Researcher: The target is a DUF1934 domain-containing protein from Fructilactobacillus, and the binder is a 64-residue minibinder.

Target sequence: MENEKKYQIIHVTVETKITQDGETETHDFSEEGQLVEINDLMYVRYLEHLDQQETPVTFKITDDKHVRLTRKAANDLMLDFVEGEKTKNHYQTPYGRMEIGALAQKVDVEVEHGAPKGHIFVDYALYSNNEKVGDYQIKLHFSL

Starting design: LPERERGDLTAAEVREVMRGAYPDDPARAERDFRALMDLRRRDPGSEAFDDLLIAYLYRAQARV

Co-folded model of the target and the binder:
Amino acid sequence: MENEKKYQIIHVTVETKITQDGETETHDFSEEGQLVEINDLMYVRYLEHLDQQETPVTFKITDDKHVRLTRKAANDLMLDFVEGEKTKNHYQTPYGRMEIGALAQKVDVEVEHGAPKGHIFVDYALYSNNEKVGDYQIKLHFSL
Amino acid sequence: LPERERGDLTAAEVREVMRGAYPDDPARAERDFRALMDLRRRDPGSEAFDDLLIAYLYRAQARV
């Protein structure tokens, strides 16, 4: 019988890379977060601290090639990353709801349950009206 | 002032988007603001304006 839920405190480090209009920026941060297992699904959750605001962030791991990112701030962002697939996603902003495409060229997930430790790596591009708006990379590591 | 629909952002709203996209570079935010407003003036209803706006909004979301 599968456990309904497991909850572990983890240390999360995140490095993001943004390339837009030929310019590249890298950002990194660390947060305390949680690794949650519900049935066969794993979730990495943390509160992102930016400009004294707390933003809930969740990575839902369906499998090693399928991850969903959710960030709830002034904008509600949900990006469904499926390696090799351009997904249709909705971007809710104070100025309206917009449809964006996300093409994940690389999705690499590893989770070692007993430690716990692991990583989530996503390399993707975003599209508006079939125009690429940028290239992005997420590197997330977690451990005790 | 008349209420406007999504996509008809005021200059103040566009400026706020640029500040969010470049919080540590106000000169860049001002230059990009002016360029984007000039684009809208030259080509009202431009799809290019909307595409650029999405890029700036996403940049602000991605923690700069």

How does the binder sit?

Modeller: Mainly on its third helix, whose I54, L57 and Y58 meet target strand residues including L77, Y91, M98 and L126. Binder L9, E13 and V17 surround the target's loop residue Y95, while binder R28 and R59 form salt bridges with target E23 and E25. All structures and outcomes here are computed predictions, untested by experiment.

Researcher: Call the best design so far the template. What does the replacement A48R, in the third helix, do to it?

Modeller: Predicted affinity is about unchanged, so the template stays. Neither alanine nor the longer, charged arginine keeps a steady hold on the target.

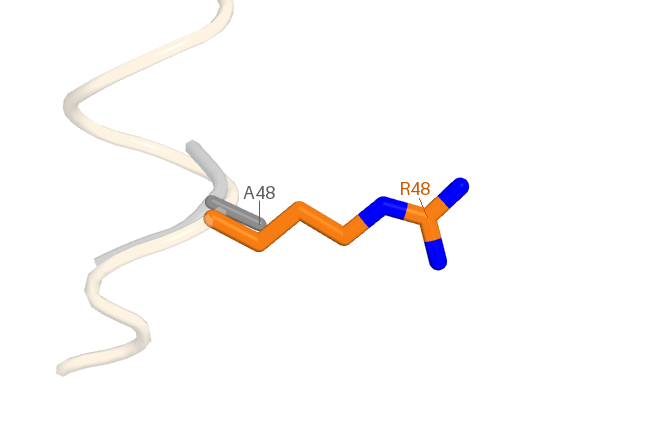
A48R, with the old side chain gray and the new one orange; target residues, otherwise blue, are too distant to appear. Dashes in these pictures mark polar contacts in a single prediction; some don't hold up in repeat predictions, and the text doesn't count them.

Researcher: And A62S, in the C-terminal loop?

Modeller: It is predicted to be harmful and is dropped. Alanine rests against target I18. A hydroxyl may suit that nonpolar neighbour poorly, but serine's placement is too uncertain to tell.

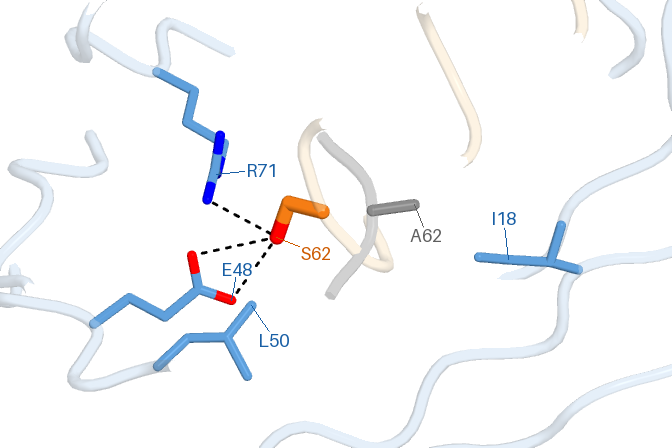
A62S with target I18, E48, L50 and R71.

Researcher: What about D51A/Q61Y, both in the third helix?

Modeller: Predicted affinity rises, and this variant becomes the template. Alanine gives up aspartate's hydrogen bonds to target S128 and N129. Tyrosine keeps the backbone hydrogen bond to target R71 but leans on N75 instead of R71 and L77. Binder I54 also gains contact with target V133. Better packing may outweigh the lost bonds, though neither replacement can be credited alone.

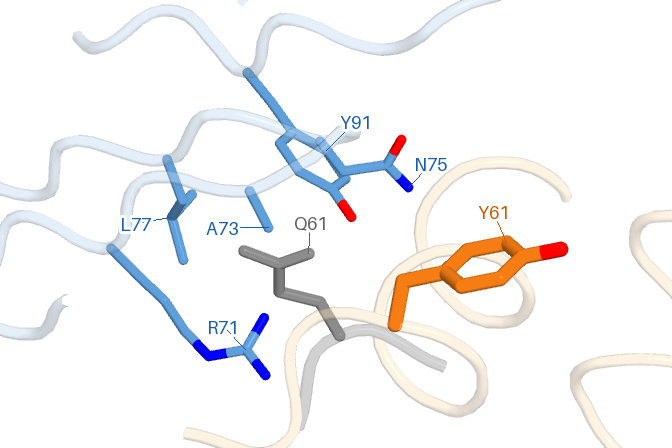
Q61Y with target R71, N75, L77 and Y91.

Researcher: How does R28F/R63K fare, in the second helix and C-terminal loop?

Modeller: It is inferior by the score and is not kept. Phenylalanine loses the salt bridge to target E23 and finds no lasting partner. Lysine retains contact with target L50 and pairs with the target's D51. The lost bridge may matter more than the new one, but the effects are not separated.

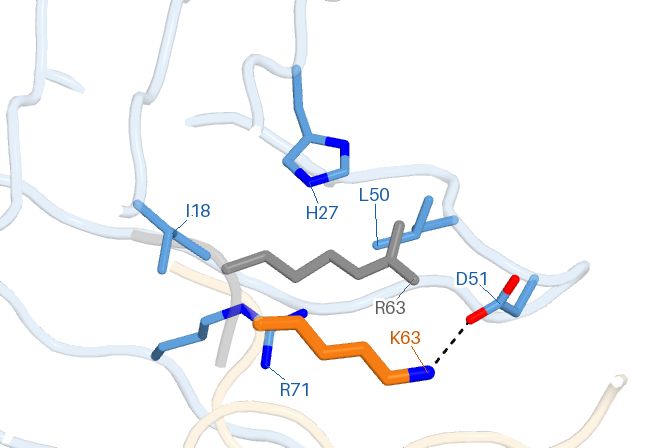
R63K with target H27, L50, D51 and R71.

Researcher: What does A48R do on the current template?

Modeller: It makes little predicted difference, and alanine stays. Alanine grazes target E131; arginine grazes target D21 too, without forming a salt bridge to either.

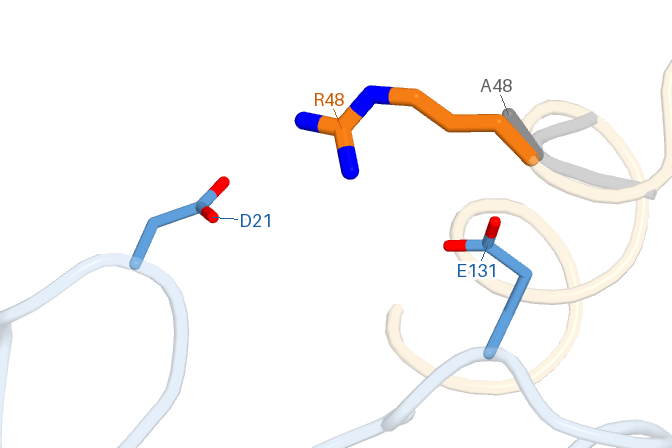
A48R with target D21 and E131.

Researcher: And its neighbour, E47Q?

Modeller: That is predicted to be harmless, with no gain to carry forward. Glutamate sits near the like-charged target E131, whereas neutral glutamine only brushes target N129 and E131. The repulsion apparently costs little.

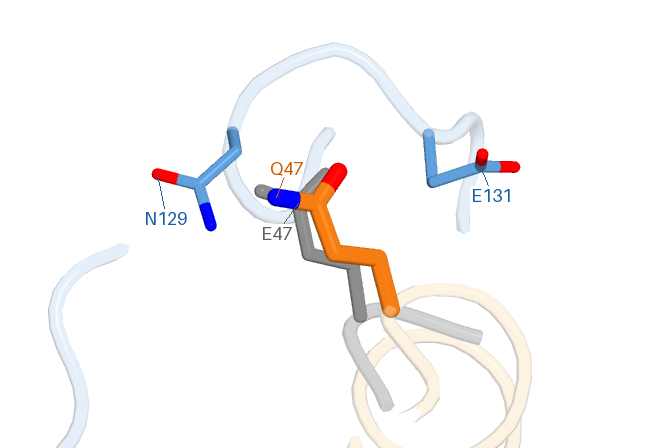
E47Q with target N129 and E131.

Researcher: What about A55G, further along that helix?

Modeller: Predicted affinity holds level, and the template stands. The hydrogen bond to target Q20 comes from the backbone, so glycine makes it too.

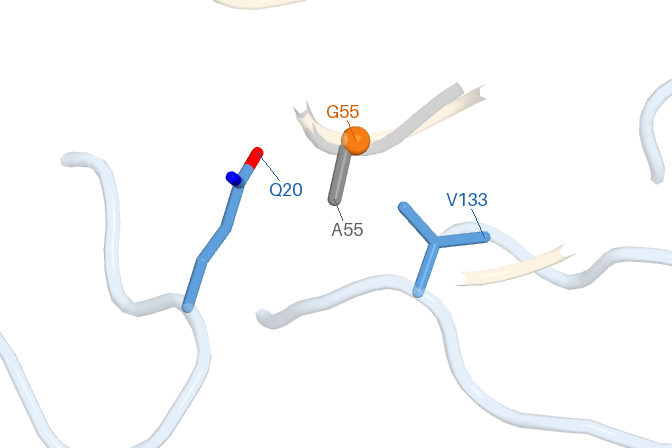
A55G with target Q20 and V133.

Researcher: And D50N, in the same helix?

Modeller: It is about equal by the score and is left out. Both side chains only skim target S128, suggesting that the charge matters little here.

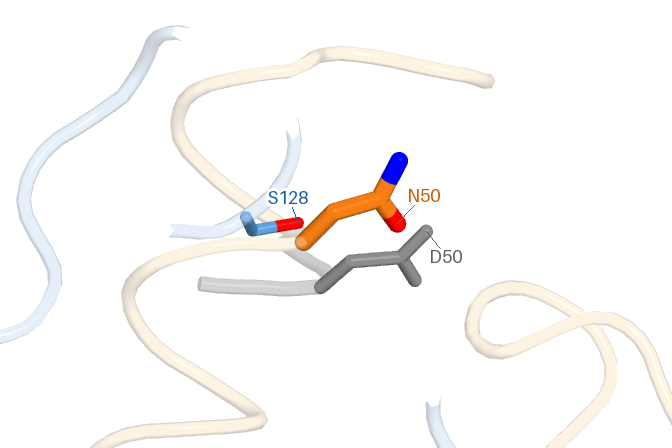
D50N with target S128.

Researcher: What happens with E3T, in the N-terminal loop?

Modeller: The prediction hardly moves, so glutamate remains. In this template, neither it nor threonine has more than a glancing contact with target R97.

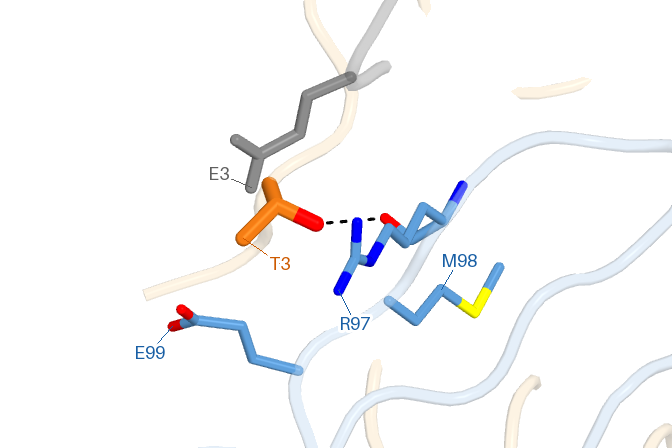
E3T with target R97, M98 and E99, the old binder overlaid on the new pose.

Researcher: And R6P, in that same loop?

Modeller: It is predicted to be helpful and joins the template. Arginine scarcely reaches target N129, whereas proline settles against target M98. Binder L1 now meets target G96, and binder P2 and R4 form backbone hydrogen bonds with the backbone of target R97. Proline restricts backbone rotation, which may hold the loop in a shape that pairs with this strand.

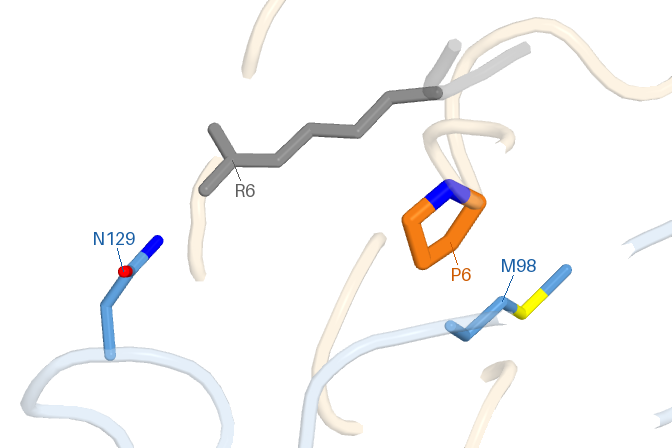
R6P with target M98 and N129.

Researcher: What of E16I/L57A, in the first and third helices?

Modeller: Predicted affinity falls sharply, so both are discarded. Glutamate lies against target Y95 and hydrogen-bonds to it; isoleucine cannot make that bond and hardly reaches the residue. Alanine keeps the backbone bond to target Y91 but loses leucine's contacts with target T93, Y95 and M98. Binder P6 also leaves M98. Uncovering this patch probably explains the drop, though each replacement's share is unknown.

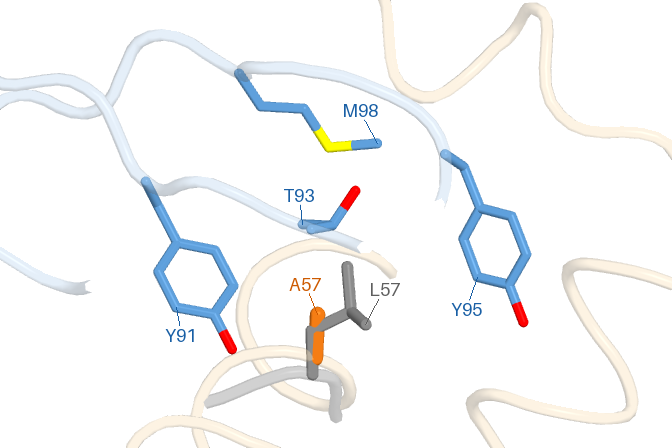
L57A with target Y91, T93, Y95 and M98.

Researcher: How does A48R behave with binder P6 in place?

Modeller: It roughly ties by the score, leaving the template as it is. Where alanine grazes target E131, arginine now forms a salt bridge with target D21. However, the template's bridge between binder E3 and target R97 disappears, possibly cancelling the gain.

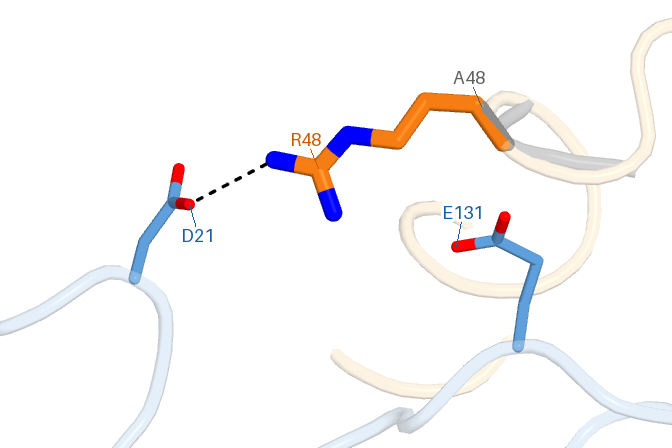
A48R with target D21 and E131.

Researcher: And Y58L, in the third helix?

Modeller: This variant is superior by the score and becomes the template. Tyrosine contacts target L77, L79, L126 and Y136 and hydrogen-bonds to Y124; leucine instead lies against target Y91. Binder A51 gains target V133, and binder V64 trades target L69 and I138 for Y136, while binder Y61 loses its bond to target R71. The smaller side chain may let the helix seat differently, but the contacts alone do not explain the gain.

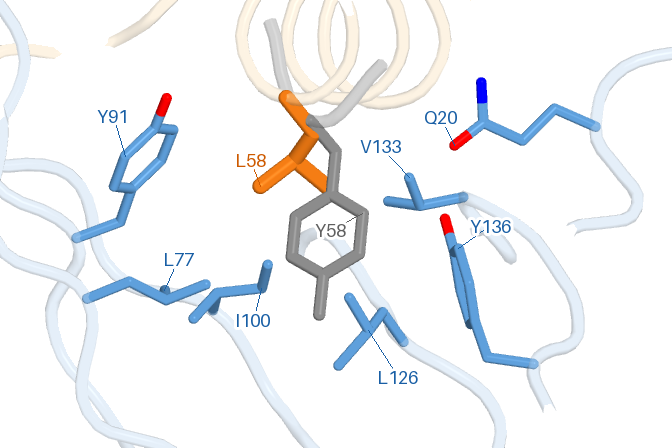
Y58L with target L77, Y91, L126, V133 and Y136.

Researcher: What does R63N do near the C-terminus?

Modeller: Predicted affinity is much the same, so arginine stays. Asparagine exchanges contacts with target H27 and L50 for a hydrogen bond to target T55, keeping the backbone bond to target R71. The trade appears even.

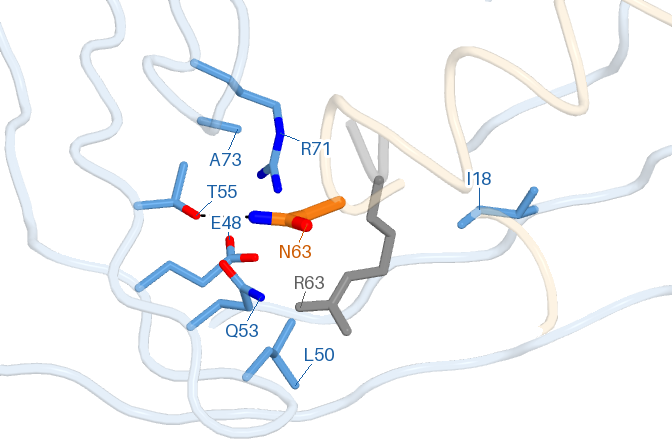
R63N with target L50, T55 and R71.

Researcher: And P6H, in the N-terminal loop?

Modeller: It is predicted to be very harmful, and proline is retained. Histidine still contacts target M98, but binder L1 loses target P94 and G96, and binder P2 loses its backbone bond to target R97. Since arginine also trails proline here, loop shape seems to matter more than simply touching M98.

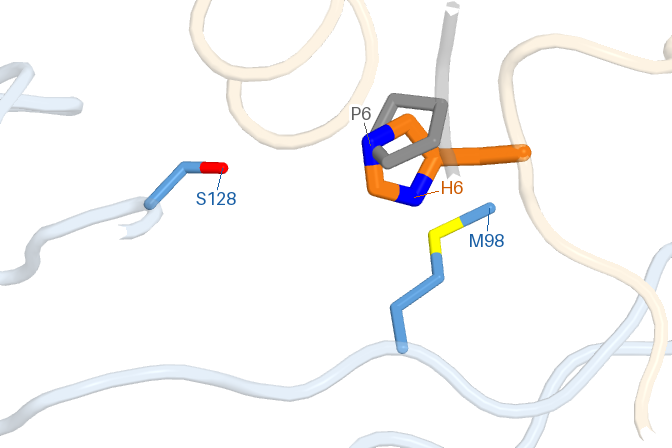
P6H with target M98 and S128.

Researcher: What about nearby R4E?

Modeller: Predicted affinity falls steeply, so the template keeps arginine. Glutamate touches target G96 and preserves the backbone pairing with target R97, but loses arginine's hydrogen bond to the backbone of target Y95. Binder L1 and P2 lose the same contacts as with P6H. Arginine's hydrogen-bond donors, which glutamate's side chain lacks, probably help anchor the loop.

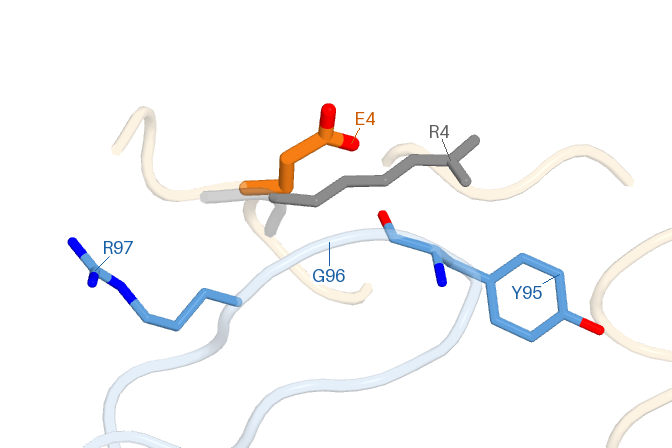
R4E with target Y95, G96 and R97.

Researcher: Which variant is best overall?

Modeller: R6P/D51A/Y58L/Q61Y, which is far superior to the start by the score and has a confidently predicted interface.

Its sequence: LPEREPGDLTAAEVREVMRGAYPDDPARAERDFRALMDLRRRDPGSEAFDALLIAYLLRAYARV

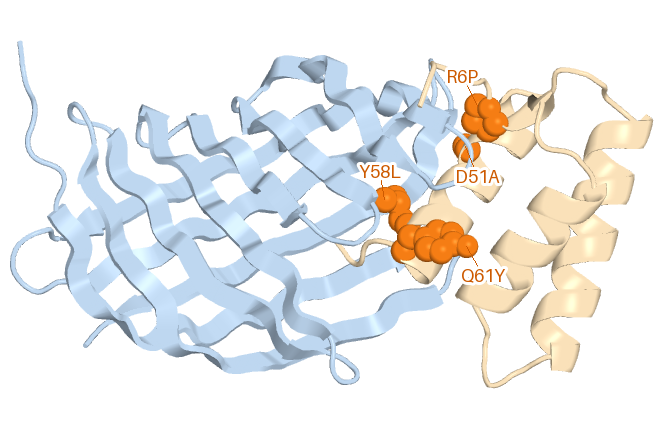
The whole final complex, target pale blue and binder pale orange, with side chains that differ from the start as orange spheres.

Researcher: What does this target want from a binder?

Modeller: The predictions favor an N-terminal loop paired with the backbone of target R97, supported by proline at binder position 6 and arginine at 4. They favor covering target Y95 and M98, with hydrogen-bonding E16 and hydrophobic L57 on the binder, judged as a pair. In the third helix, they prefer leucine to tyrosine at 58, and small A51 together with aromatic Y61. Binder A62 is worth keeping, and probably R28 for its salt bridge.

The replacements to avoid are R4E, P6H and E16I/L57A above all, then A62S and R28F/R63K. Changing charge at the binder's peripheral positions 47, 48 and 50 brings no predicted benefit.